The target was a nonstructural protein, possibly a single domain of it, from a member of the Microviridae, a family of small DNA phages. The site was mostly helical, and the binder was a 113-residue nanobody, numbered sequentially here.

Target sequence: MLKFMYAIYDQATQAWLEPFCQDTDAAAERQFLNVISNVELMRNAPADFDLYVIGTFSTRDGTISAKETVQKVVNGLSLVQAHNQRIAHENAQVGDVSSVQSGSESRDTTL

Starting nanobody: EVQLVESGGGVVQPGGSLRLSCVASRISFNLLAMAWYRQTPGNQRDWLATILILDETIYADSVKGRFTVSRDNAKNTVYLQMNSLRPEDTALYYCRDLDSGYWGQGTLVTVSS

Computed backbone of the complex, before any changes:
Amino acid sequence: MLKFMYAIYDQATQAWLEPFCQDTDAAAERQFLNVISNVELMRNAPADFDLYVIGTFSTRDGTISAKETVQKVVNGLSLVQAHNQRIAHENAQVGDVSSVQSGSESRDTTL
Amino acid sequence: EVQLVESGGGVVQPGGSLRLSCVASRISFNLLAMAWYRQTPGNQRDWLATILILDETIYADSVKGRFTVSRDNAKNTVYLQMNSLRPEDTALYYCRDLDSGYWGQGTLVTVSS
């Protein structure tokens, strides 16, 4: 099967970080968010980093096929902002028994 | 999968302080957004504070200025610093991973003279 190859581009140094494989853009974005939150340089300047899809890797025969033109998936700051806005919206719904927003019940998975 | 364990609860006098910890195990991408809640018997869980990616924080009005959420990503730990505690802060305190929806087991805080 094919896996997609991704790499993070550092605009400030004009250099690429080591590539990684994921099955989807969504999975790659999650990995990118994790890297941003744990690497000090990216935490301080997430707008300087872009996620690109750069090719494919075949698990059948081990071949790598580079994209003729690498394609930007998302900017680091844009991705963080989208994630935080979504979570803040969902949090207001969950904790909303004492506010003017909807009274949605919290999910309870204890025990 | 995430496993969350709260600690640091106990008995404290009014006006006192406590620091709660929430340690995540089975490390994954899950410590991106975390929240603290509390629950008194017979009531729903009340949201208290949220910490987001890049440490953006949001507080419920009832605890703003008294409680502070923070984290240490190297330790996979989220903290709740509780100052100027009042008897009405007595509750079972929970952390929650907002990306997965999983809850911790809770740690009891009792504020009494």

The site spanned target residues between Arg30 and Pro46 and between Val80 and Ser98. All structures and effects on binding came from a prediction model's assessment of the interface, not from measurement.

Round 1 tested F29Y + A33K on the starting design. In CDR1, Phe29 lay against the target's Arg30 and Asn34, and Ala33 against its Ile87. The predicted loss was large, and the model could not place the nanobody reliably. A long, charged lysine may have fitted poorly beside hydrophobic Ile87.

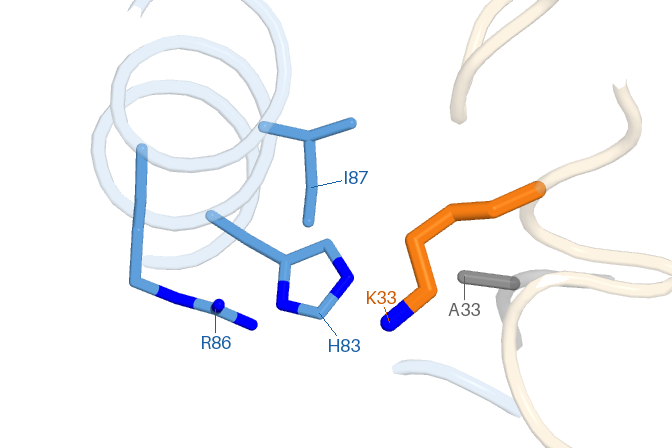
A33K near target His83, Arg86 and Ile87, with the old side chain gray, the new one orange and target residues blue. Throughout, dashed lines are the polar contacts of just the one model drawn; the discussion ignores those that don't recur across predictions.

Round 2 paired F29Y + I58R; Ile58, in CDR2, only grazed the target's Ala88. The modelled interaction was essentially unchanged, so the starting design remained the current lead. In a shifted pose, Tyr29 scarcely reached target Arg30 and Asn34, while Arg58 met Gly95. Tolerance of tyrosine here pointed to Lys33 as the earlier problem.

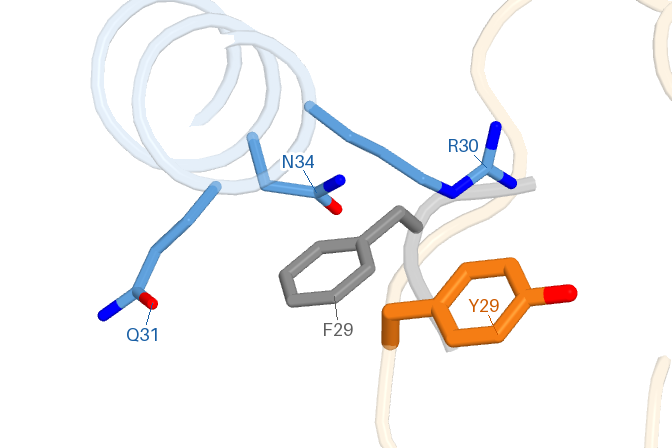
F29Y near target Arg30, Gln31 and Asn34.

Round 3 introduced N30I + L98P. The binder's Asn30 had no lasting contact, while Leu98 in CDR3 touched target Ile87 and Asn91. The pair was computed to be favorable and became the current lead. Ile30 reached target Asn38, and Pro98 kept Ile87. Added packing or a stiffer CDR3 could explain the gain.

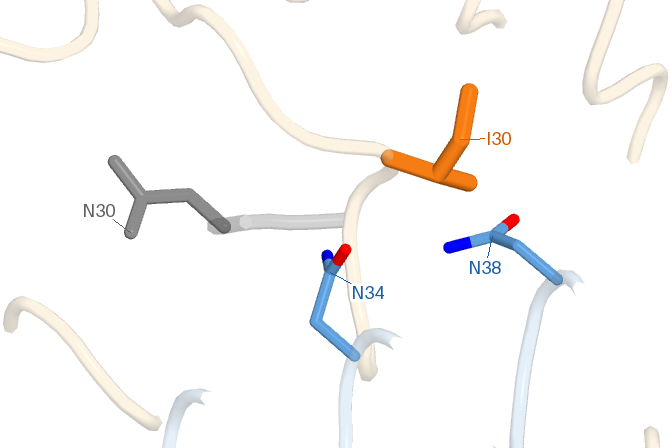
N30I near target Asn34 and Asn38, with the old binder laid onto the new pose.

Round 4 tried I30D + T50Q. Ile30 rested on target Asn38, and Thr50 in CDR2 hydrogen-bonded to Asn91. The predicted effect was negative, and the pair was dropped. Gln50 preserved the bond, but Asp30 only brushed target Arg30 and Asn34, so lost CDR1 packing may have contributed.

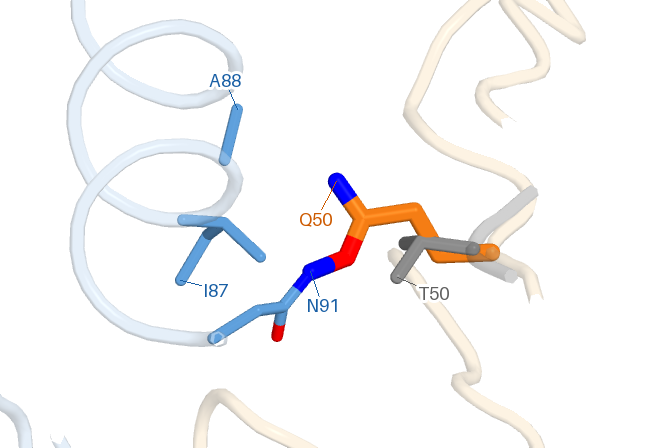
T50Q near target Ile87, Ala88 and Asn91.

In round 5, S28D + L52M replaced Ser28, which had no regular partner, and Leu52, which contacted target Asn84 and Ile87. This was predicted to stabilize the complex and was carried forward. Met52 additionally reached Ala88, perhaps because its flexible side chain followed the helix better. Asp28 made no persistent contact, and Ile30 moved from target Asn38 to Asn34.

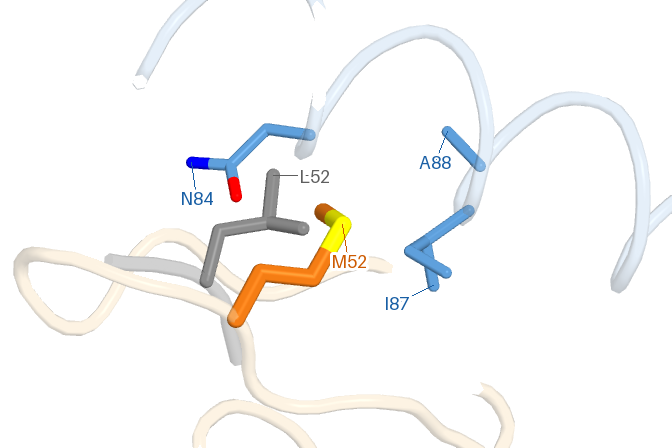
L52M near target Asn84, Ile87 and Ala88.

Round 6 combined T50S + I53K. Thr50 bonded to and lay against target Asn91; Ile53 sat among Leu33, Val80 and His83, with a backbone hydrogen bond to Asn84. The pair was computed to be highly unfavorable, leaving no dependable pose. Burying a charge in that largely hydrophobic patch was a plausible cause, although Ser50 could have contributed.

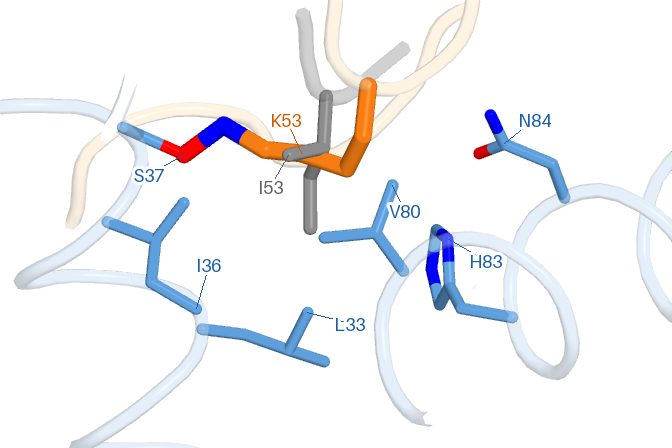
I53K near target Leu33, Val80, His83 and Asn84.

Round 7 made D55W + D99Y. Asp55 formed a salt bridge with target Arg43, and Asp99 formed one with Arg86 while hydrogen-bonding to His83. The modelled interaction became much weaker. The pose moved, Trp55 hardly met Arg43, and Tyr99 lay against target Arg30 and His83. Aromatic packing apparently could not replace the charge pairs.

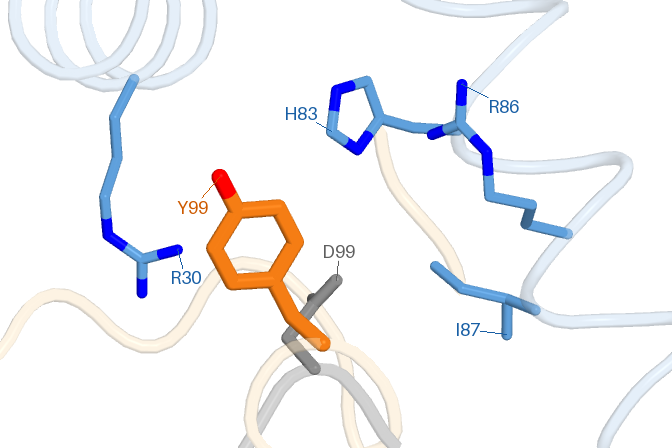
D99Y near target Arg30, His83 and Arg86.

Round 8 examined I30F + I58L, at residues touching target Asn34 and Ala88, respectively. The predicted effect was neutral, and the current lead stayed. In an altered pose, Phe30 met Asn38 and made a backbone hydrogen bond to Asn34, while Leu58 kept Ala88. Both positions seemed to accept other hydrophobic shapes.

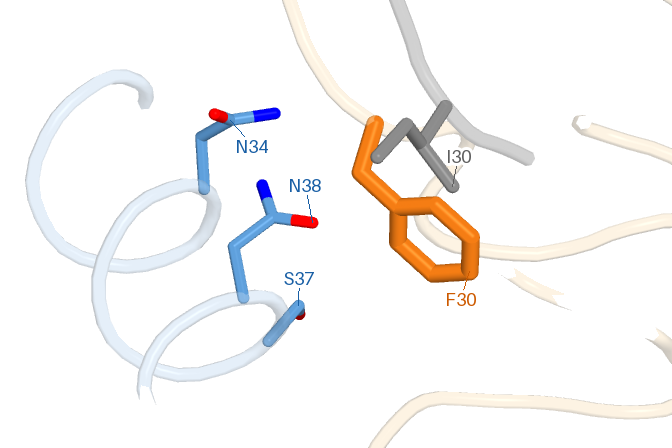
I30F near target Asn34, Ser37 and Asn38.

Round 9 applied I53Y + P98M, changing the residue in the target's Leu33/Val80/His83 patch and the proline on its Ile87. The result was a predicted loss. Tyr53 added hydrogen bonds to the target backbone at Leu33 and Asn34, and Met98 reached Glu90. However, the pose shifted and Asp99 lost its salt bridge to Arg86, which may have outweighed the additions.

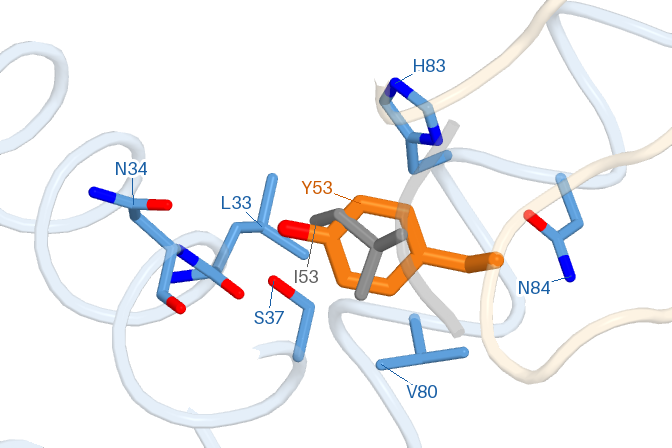
I53Y near target Leu33, Asn34, Val80 and His83.

In round 10, T50G + D55Q altered the partners of target Asn91 and Arg43. This was predicted to destabilize the complex severely, and no reliable pose emerged. Glycine lacks threonine's hydroxyl and glutamine lacks aspartate's charge, so two polar links were probably lost together.

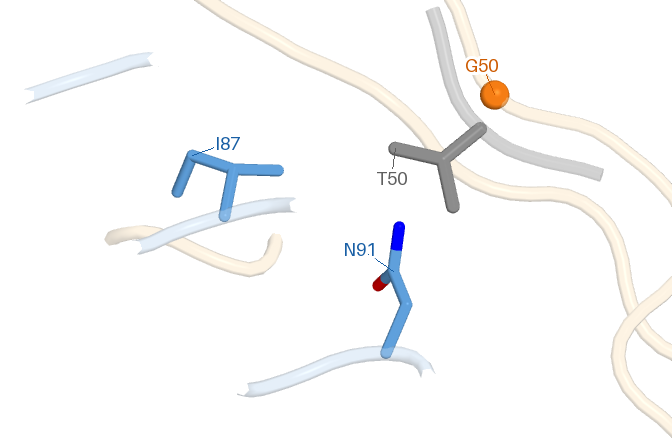
T50G near target Ile87 and Asn91.

Round 11 tested I53V + T57K. Ile53 touched target Leu33, Val80 and His83, whereas Thr57 had no consistent contact. The predicted effect was positive, making this the current lead. In a shifted pose, Val53 kept only Val80 and the backbone bond to Asn84, and Lys57 found no steady partner. The contacts did not explain the gain.

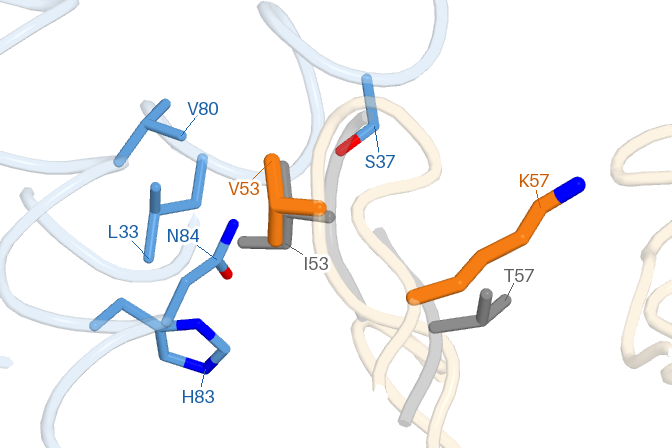
I53V + T57K, with target Leu33, Val80, His83 and Asn84.

Round 12 brought M52D + V53I. Met52 covered target Asn84 and Ile87, and Val53 touched Val80. A large predicted loss followed, with no trustworthy placement. Because earlier leads had carried Ile53, the likelier cause was Asp52, a charge set against hydrophobic Ile87.

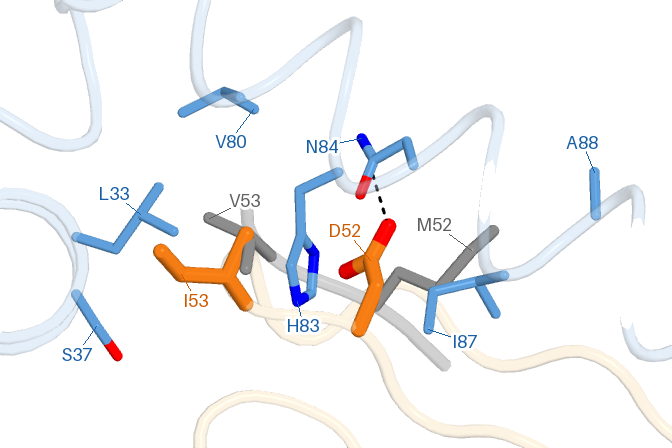
M52D + V53I near target Val80, Asn84 and Ile87.

Round 13 tried T50Y + V53L, at the residues facing target Asn91 and Val80. The pair was computed to be strongly unfavorable. Leu53 reached Leu33 and His83 as well, but Tyr50 lay on Ile87 and Asn91 without the hydrogen bond. The pose changed and framework Trp103 left target Val94, suggesting that the added bulk displaced the nanobody.

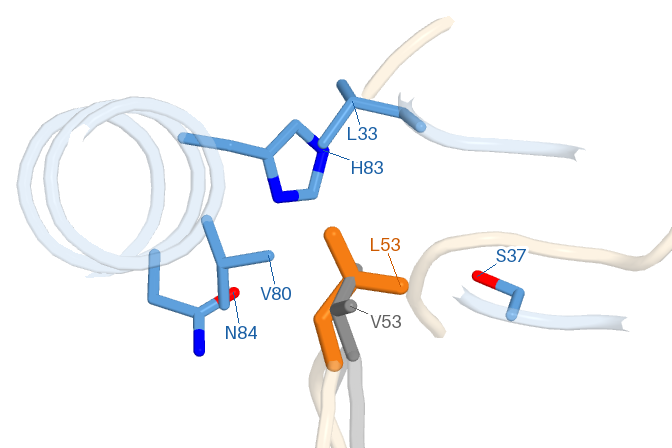
V53L near target Leu33, Val80 and His83.

Round 14 made E56R + D99P. Glu56 in CDR2 hydrogen-bonded to target Asn84, and Asp99 engaged His83 and Arg86. The predicted effect was sharply negative. In a new pose, Arg56 met target Asp108 and Leu111, and Pro99 touched only Ile87. Losing both acids' polar contacts probably mattered.

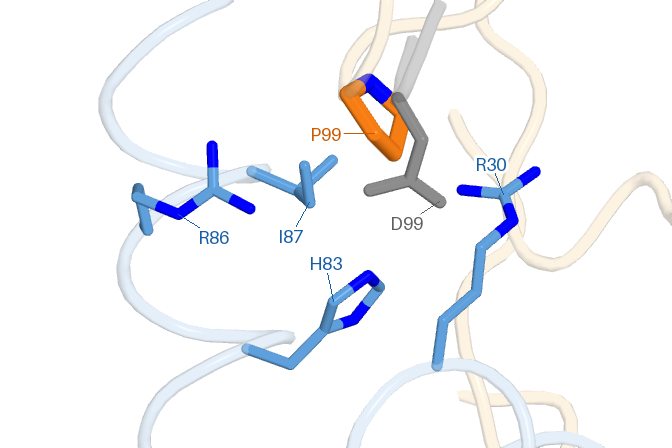
D99P near target His83, Arg86 and Ile87.

Round 15 combined I30S + T50K. Ile30 now contacted target Arg30 and Asn34, and Thr50 held Asn91. The modelled interaction stayed about level, and the current lead was retained. The pose adjusted, with Ser30 hydrogen-bonding to Asn38 and Lys50 to the target backbone at Ile87, Ala88 and Glu90. These bonds may have compensated for the lost contacts.

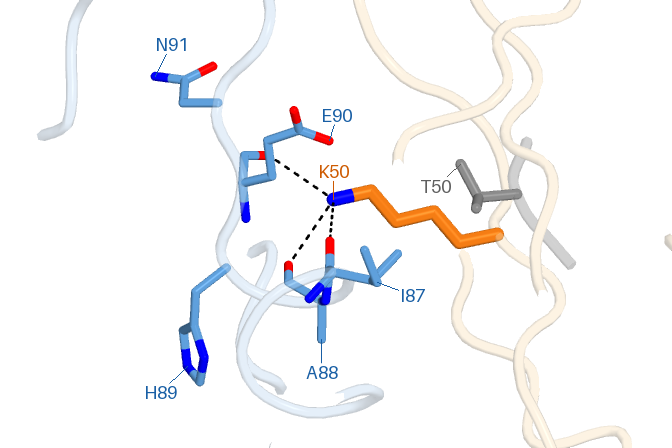
T50K near target Ile87, Ala88, Glu90 and Asn91.

Round 16 tested T50Y + P98M, replacing partners of target Asn91 and Ile87. The modelled interaction weakened greatly. Met98 kept Ile87, and Tyr50 spread over Ile87, Ala88 and Asn91 without hydrogen-bonding. The pose shifted, separating Ile58 from target Ala88 and Trp103 from Val94. The resemblance to round 13 implicated Tyr50, though it was never tested alone.

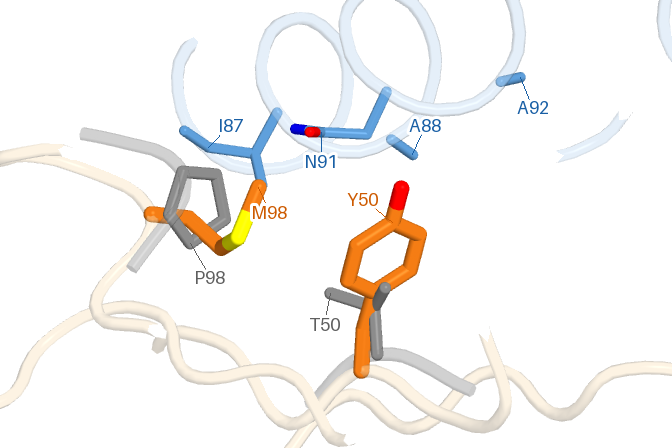
T50Y + P98M near target Ile87, Ala88 and Asn91.

The best design came from round 11 and carried S28D + N30I + L52M + I53V + T57K + L98P. It showed a large predicted gain over the start, with a moderately confident interface.

Final nanobody: EVQLVESGGGVVQPGGSLRLSCVASRIDFILLAMAWYRQTPGNQRDWLATIMVLDEKIYADSVKGRFTVSRDNAKNTVYLQMNSLRPEDTALYYCRDPDSGYWGQGTLVTVSS

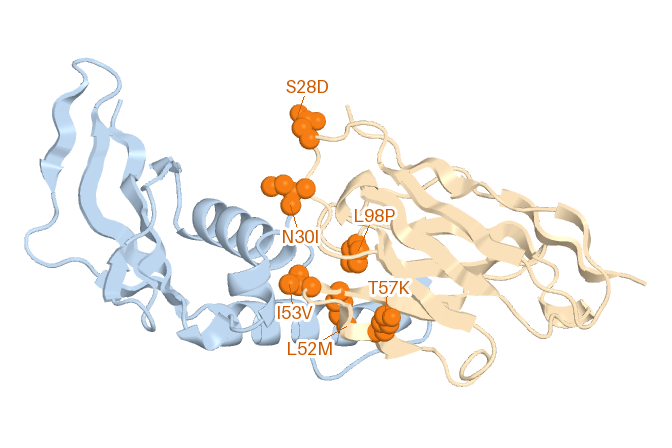
The final complex, with the target pale blue, the binder pale orange and side chains differing from the start as orange spheres.

The predictions favored a hydrophobic core on the binder: Met52 and Pro98 against target Ile87, and compact Val53 with Leu54 against Val80. Binder Ile30 lay on target Arg30 and Asn34, though phenylalanine and serine were tolerated there. Framework Tyr37, Trp47 and Trp103 covered the target's Asn91 and Val94.

Around this core, the model preferred polar partners: Thr50 for target Asn91, Glu56 for Asn84, and Asp99 for His83 and Arg86. Asp55 also appeared worth keeping, although its bridge to Arg43 was not among the final contacts. The predictions argued against charges at binder positions 33, 52 and 53, tyrosine or glycine at 50, methionine at 98, and removing the acid at 99. Because substitutions came in pairs, each of these preferences remained an inference.